How does a small helical protein grip a surface where large aromatic rings sit among charged side chains and loop backbone? It must cover the greasy parts without stranding polar groups away from water. Our target, a G/T mismatch repair endonuclease, poses this problem to a 70-residue minibinder.

Target: MDIKSKEQRSENMSRIRSTNTKPEQKLFELLDEIDLPYEKHYKATGRPDAVILENKTAIFVDGEFWHGKDFPKWKNNISEFWFKKIRDNIIRDRKVNRTLKSEGWFVVRIWGKSIIKNPEKSKKKILKSYNNRS

Starting binder: QSYLSEKEQKELHKKREKAYKQFQKSLKKAGSDNKPGRVAAIQAFTDAMLANGVDMDEFILYMNEAMDND

Structure prediction before any mutation:
């Protein structure tokens, strides 16, 4: 690997946000409104965007493209590179869910556009999880 | 090609930034979720960035930023 390419790559990466996305910000706003104690970007399997430690609820806000929403409908209309990348992300997500559940976590996954466009539905999903586990 | 001049590097950077801005516009026009227009925009951006020498790791960071801000 070219050392110059690594340095260029590092500089470019510093310009790109890695956390605190619009859907993440909306998730935190909803959790604040509900007044549930939570931790951001928790260090557990899959790095949940938020956790409610009281009842071990792990919350992910997933981007639709990256996490393959409706993948069977569009998987044949993309490059081989993207097909493999999205397929592998879907497989990884399933493994993460299974592992978290085996560790005693309840897993909530919310689509990024859904939490923006229909926050009340997302809030209900979080509250249902919390009330069922408390 | 890995040893481009400063002038050539600046020119590639400008082309990459232009491609990125055009991609952001295309995402807004293509609608939400993974509709065909949105997927086509992603693939056009992929082609443009690879043609301008962006490696895969860097390209993924551009993709994440654009998708997050959409």
């Amino acid at each position: 690997m070219d050392i110059k390419s690594k340095e260029q790559r590092s500089e470019n990466m510093s310009r790109i946000r890695s956390t605190n996305t619009k859907p993440e910000q909306k998730l935190f706003e909803l959790l604040d409104e509900i007044d549930l104690p939570y931790e951001k970007h928790y260090k557990a399997t899959g790095r949940p965007d938020a956790v409610i430690l009281e009842n071990k609820t792990a919350i992910f806000v997933d981007g639709e493209f990256w996490h393959g929403k409706d993948f069977p409908k569009w998987k044949n209309n993309i490059s081989e590179f993207w097909f493999k990348k999205i397929r592998d992300n879907i497989i990884r997500d399933r493994k993460v869910n299974r592992t978290l559940k085996s560790e005693g976590w309840f897993v909530v996954r919310i689509w990024g556009k859904s939490i923006i466009k229909n926050p009340e539905k997302s809030k209900k999903k979080i509250l249902k999880s919390y009330n069922n586990r408390s | 090609q890995s040893y481009l001049s400063e002038k050539e590097q600046k020119e590639l950077h400008k082309k990459r930034e232009k491609a990125y801005k055009q991609f952001q516009k295309s995402l807004k026009k293509a609608g939400s979720d993974n509709k065909p227009g949105r997927v086509a925009a992603i693939q056009a951006f992929t082609d443009a960035m690879l043609a301008n020498g962006v490696d895969m790791d860097e390209f993924i960071l551009y993709m994440n930023e654009a998708m997050d801000n959409d």

Every structure and binding outcome here is computed rather than measured. Each trial alters the incumbent, the best design so far, and residues belong to the binder unless marked as the target's.

## Trial 1: Position 43

Problem: Does Q43->N leave binding intact?

Solution: Yes, and predicted binding improves greatly, making this the incumbent. In helix 2, glutamine rests against target I78 and hydrogen-bonds to the backbone of target S79. Asparagine, one carbon shorter, keeps both contacts and also bonds to the backbone of target N77 as the binder shifts. The shorter amide seems to fit this loop better.

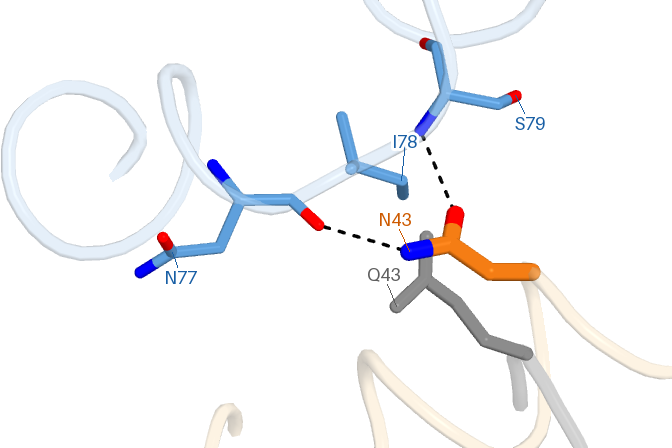
Q43->N beside target N77, I78 and S79, with the old side chain gray, the new orange and target residues blue. Each close-up shows one of several predicted models, with close polar atoms joined by dashes; the text goes by what most predictions agree on, which may be fewer bonds.

## Trial 2: Position 65

Problem: Should we expect E65->Y to bind worse than the incumbent?

Solution: Yes, far worse by prediction. This helix 3 glutamate forms a salt bridge with target R15. Tyrosine lies against target I16 instead, and the binder moves. The new packing apparently cannot repay the lost charge pair.

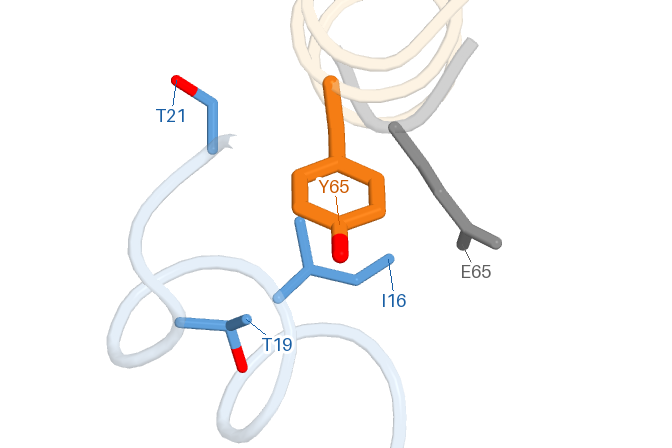
E65->Y near target I16, T19 and T21, with the old binder laid onto the new pose.

## Trial 3: Position 59

Problem: F59->W: keep or toss?

Solution: Toss; predicted binding worsens sharply. Phenylalanine in helix 3 nestles against target F81 and W82. The larger indole may not fit there, but the variant cannot be placed reliably, so its contacts are unknown.

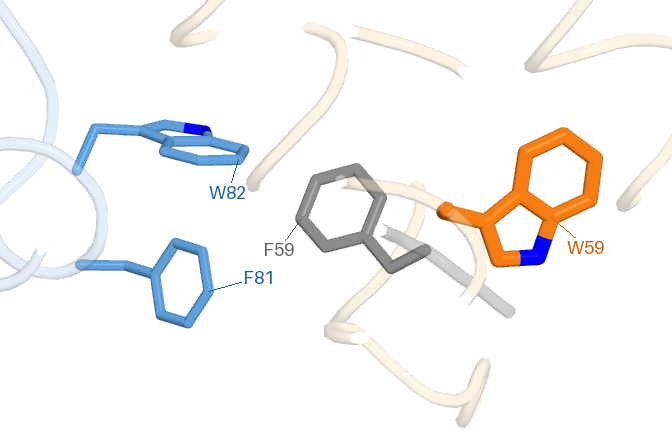
F59->W laid onto the earlier pose, beside target F81 and W82.

## Trial 4: Positions 17 and 38

Problem: Does E17->D + R38->K bind less well than the incumbent?

Solution: Yes, less well, as modelled. Shortening the helix 1 acid loses its salt bridge to target R15, while lysine in helix 2 still holds a positive charge near target K113. The lost bridge is a plausible cause, but neither change is tested alone.

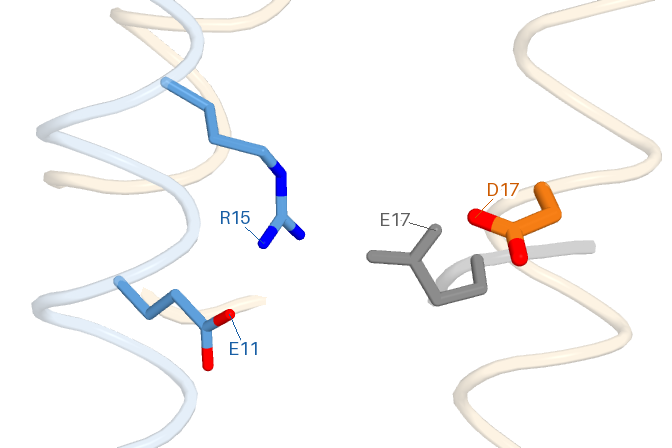
E17->D with target E11 and R15.

## Trial 5: Position 62

Problem: Does Y62->D retain, exceed or fall short of the incumbent's binding?

Solution: It is predicted to fall far short. The helix 3 tyrosine leans on target R15, whereas aspartate finds no lasting partner and the binder shifts. An opposite charge near an arginine does not guarantee a salt bridge.

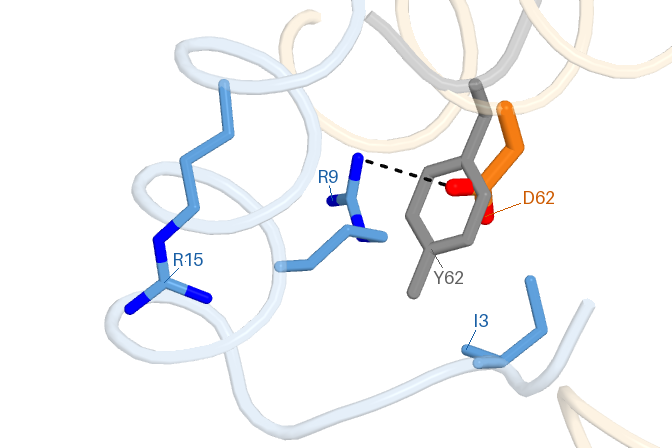
Y62->D with target I3, R9 and R15.

## Trial 6: Position 59

Problem: Does F59->M leave binding intact?

Solution: Yes, and computed binding improves, so M59 joins N43 in the incumbent. Where phenylalanine meets target F81 and W82, methionine keeps the W82 contact, and the binder's I60 moves from target W66 to F81. A flexible chain may settle against these rings more easily than another ring does.

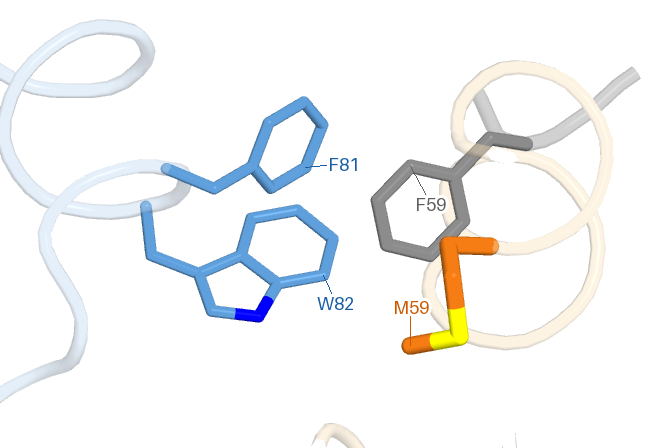
F59->M against target F81 and W82.

## Trial 7: Positions 46 and 63

Problem: As we choose what to keep, should T46->M + M63->Y bind worse than the incumbent?

Solution: Yes, we expect far weaker binding. Methionine at 46, in helix 2, reaches target F65, W66 and W82 but gives up threonine's hydrogen bond to W82. Tyrosine at 63, in helix 3, keeps target F65 and W66 but loses W82. The added bulk may displace the binder, though we cannot divide the blame.

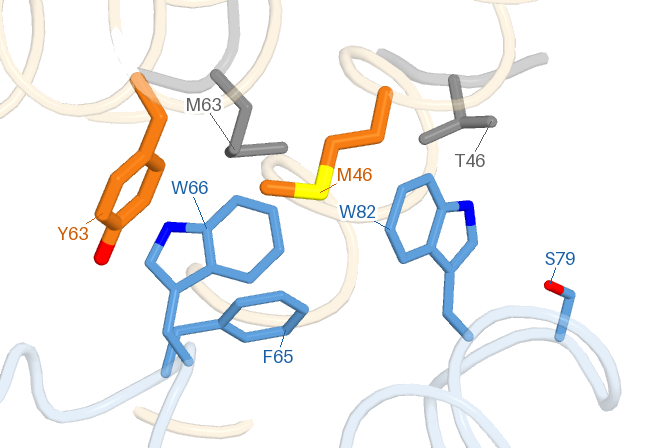
T46->M + M63->Y among target F65, W66, S79 and W82.

## Trial 8: Position 46

Problem: T46->S: keep or toss?

Solution: Toss; modelled binding is much worse. Serine still hydrogen-bonds to target W82, so the local contacts do not explain the loss. The binder shifts, and perhaps threonine's methyl group helps hold the geometry.

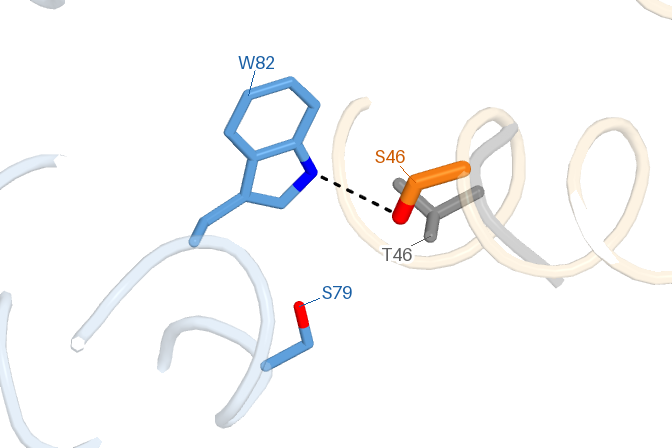
T46->S beside target S79 and W82.

## Trial 9: Positions 63 and 70

Problem: Does M63->Q + D70->Y bind less well than the incumbent?

Solution: Yes, far less well by prediction. M63 lies against target F65, W66 and W82, and the terminal D70 pairs with target K113. The variant has no dependable placement. Either a polar amide among rings or the missing charge could be responsible.

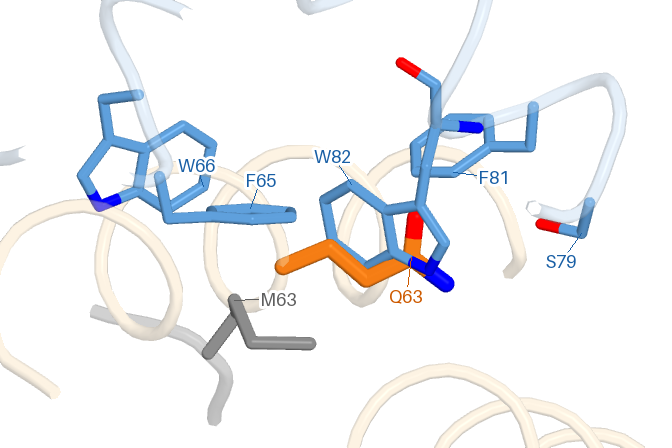
M63->Q laid onto the earlier pose, near target F65, W66, F81 and W82.

## Trial 10: Positions 56 and 62

Problem: Does M56->V + Y62->I match, exceed or fall short of the incumbent?

Solution: Its computed binding falls far short. In helix 3, valine preserves methionine's contact with target F81, and neither residue at 62 now holds the target steadily. The cost may be indirect: the binder shifts, separating M63 from target F65 and D70 from target K113.

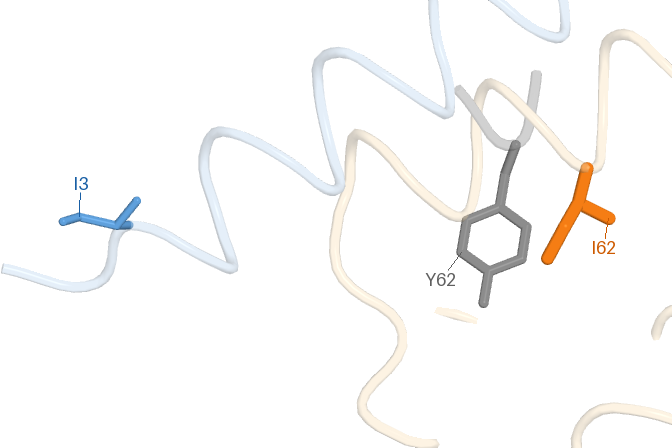
Y62->I with target I3.

## Trial 11: Positions 35 and 56

Problem: Does K35->I + M56->E leave binding intact?

Solution: Yes, and predicted binding improves, so both enter the incumbent. Lysine in helix 2 only grazes the target, whereas isoleucine settles on target K73 and W74. Glutamate keeps methionine's contact with target F81 and adds a salt bridge to target K85. Both look chemically sensible, but this trial cannot separate them.

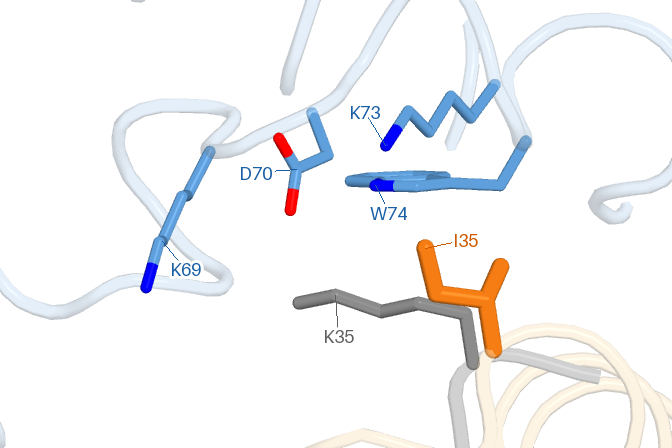
K35->I near target K69, D70, K73 and W74.

## Trial 12: Position 64

Problem: Should N64->S bind worse than the incumbent?

Solution: No, it is expected to bind about the same, and the incumbent stays. Asparagine in helix 3 touches target R17 and hydrogen-bonds to target W66, which serine merely brushes. That bond may be worth little more than one to water.

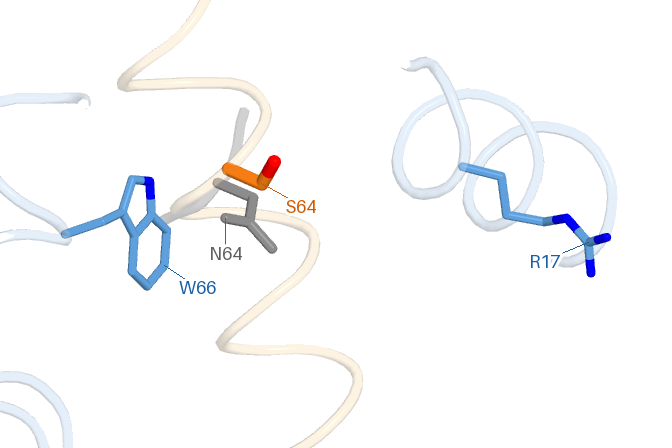
N64->S beside target R17 and W66.

## Trial 13: Position 38

Problem: R38->Q: keep or toss?

Solution: Toss; predicted binding worsens. Glutamine removes a positive charge near target K113 but finds no stable contact. The binder shifts and D70 loses its salt bridge to that same lysine, which may outweigh any relief from repulsion.

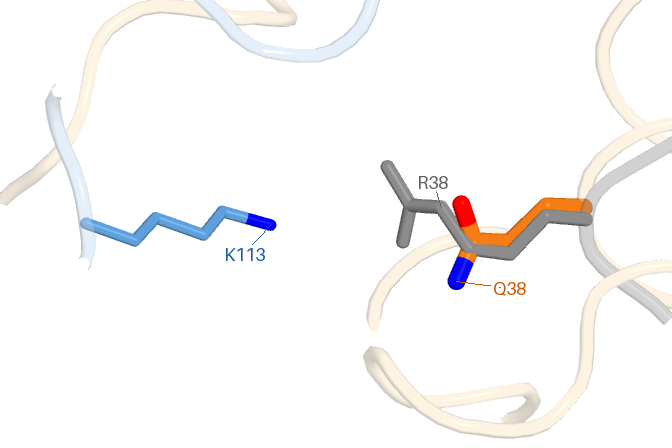
R38->Q with target K113.

## Trial 14: Position 56

Problem: Does E56->G bind less well than the incumbent?

Solution: No, about as well in the prediction, and E56 stays. Glycine loses the bridge to target K85 and scarcely reaches target F81. Those contacts appear dispensable, which suggests that I35 supplies the gain in trial 11.

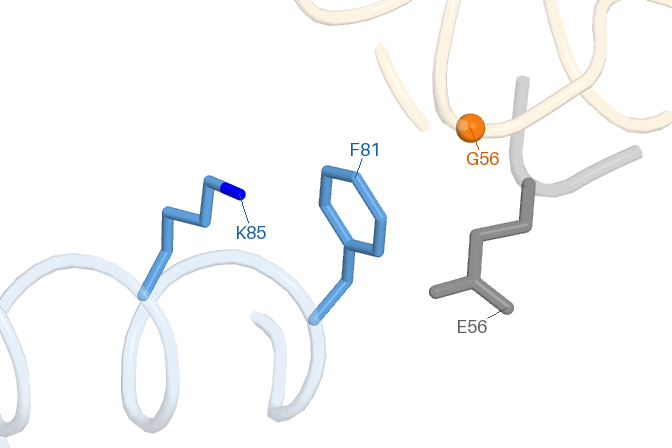
E56->G near target F81 and K85.

## Trial 15: Position 56 again

Problem: Does E56->Q retain, exceed or fall short of the incumbent's binding?

Solution: It retains it, as modelled, without replacing the incumbent. Glutamine keeps the contact with target F81 but cannot form the salt bridge to target K85. Again, the charge seems to matter little.

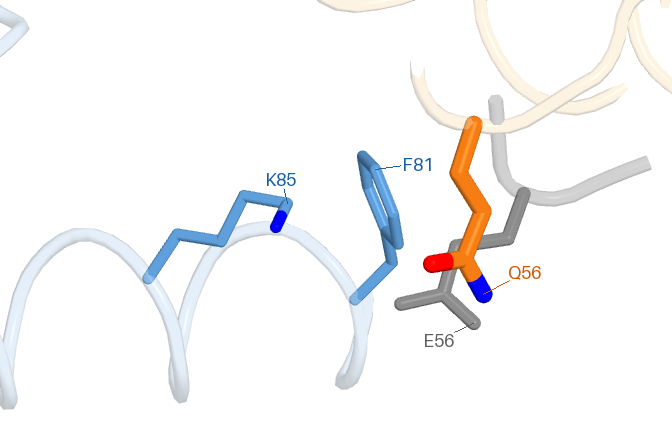
E56->Q beside target F81 and K85.

## Trial 16: Positions 35 and 59

Problem: Does I35->L + M59->Y leave binding intact?

Solution: No, it greatly impairs predicted binding. Leucine holds target W74 but loses target K73. Tyrosine meets target F81 and W82, as methionine does in the incumbent. A penalty for rings at 59 would agree with trials 3 and 6, although leucine may contribute.

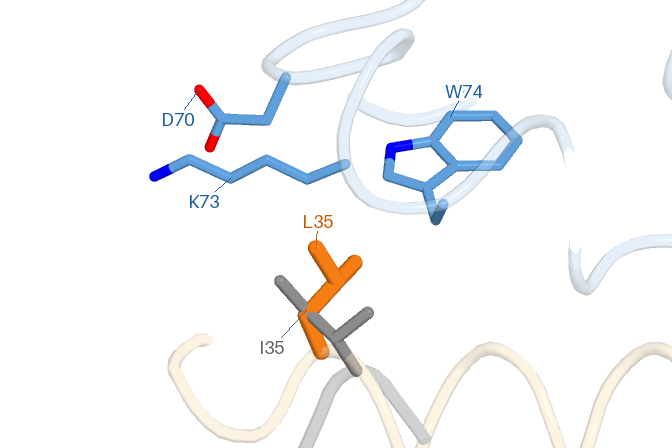
I35->L near target D70, K73 and W74.

## Trial 17: Position 32

Problem: Should we expect S32->E to bind worse than the incumbent?

Solution: No, computed binding is about the same, and S32 stays. This loop serine hardly meets target K113, while glutamate rests on it and pairs with target K117. Water probably competes well for such charges.

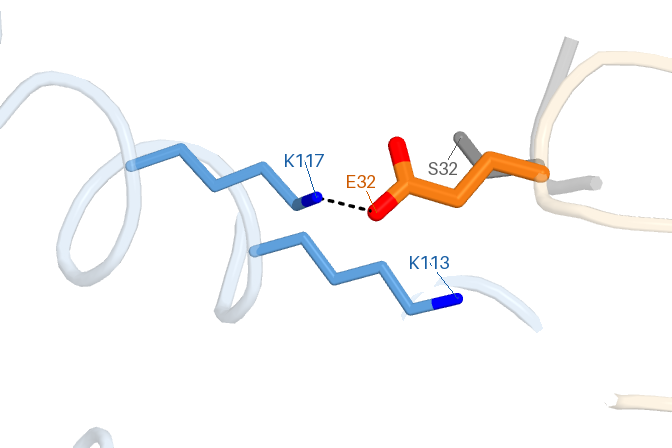
S32->E with target K113 and K117.

## Trial 18: Positions 43 and 68

Problem: N43->V + D68->Q: keep or toss?

Solution: Toss; predicted binding drops steeply. Valine still touches target I78, but its side chain cannot hydrogen-bond to the loop backbone, and V39 and I42 lose their hold on that isoleucine. In helix 3, position 68 gives up only a glancing contact with target R17, so valine is the likelier, though unproven, cause.

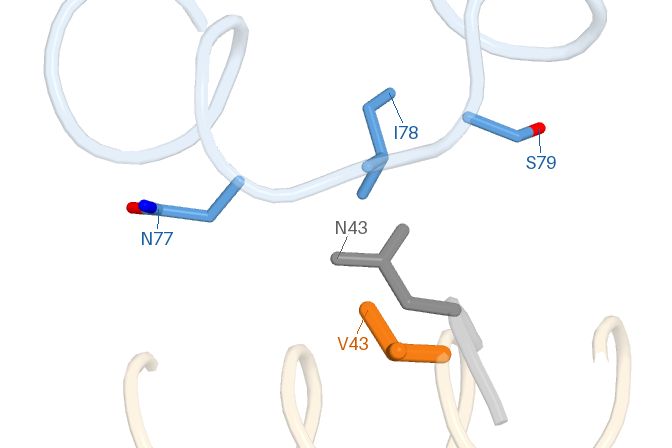
N43->V beside target N77, I78 and S79.

## What this target wants

The best design is the incumbent from trial 11, carrying K35->I + Q43->N + M56->E + F59->M. It is predicted to bind far better than the start, with a confidently modelled interface.

Final binder: QSYLSEKEQKELHKKREKAYKQFQKSLKKAGSDNIPGRVAAINAFTDAMLANGVDEDEMILYMNEAMDND

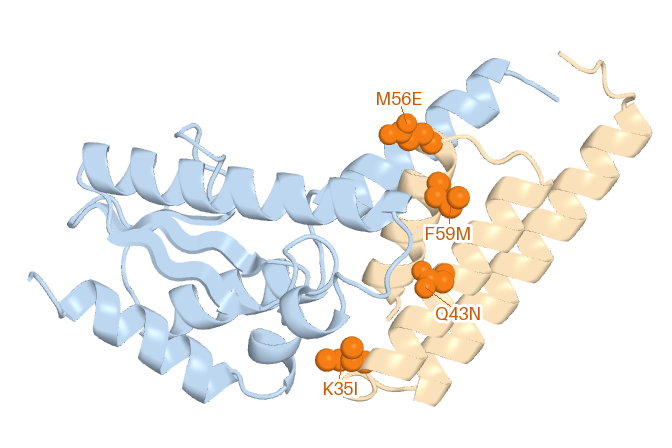
The final complex, with the target pale blue, the binder pale orange and side chains that differ from the start as orange spheres.

The predictions favor nonaromatic, hydrophobic side chains against the target's rings: I35 and V39 on target W74, and I42, M59, M63 and M67 across the patch formed by target F65, W66, F81 and W82. The evidence is clearest for methionine at 59, while 39, 42 and 67 are untested. They also favor closely fitted polar groups, with asparagine at 43 for the target's loop backbone and threonine at 46 for target W82.

Positions 32, 56 and 64 tolerate the single changes tried, so an extra salt bridge or hydrogen bond need not help. The predictions argue against rings at 59, serine at 46, glutamine at 38, aspartate at 62 and tyrosine at 65 and, from paired changes only, against replacing M63.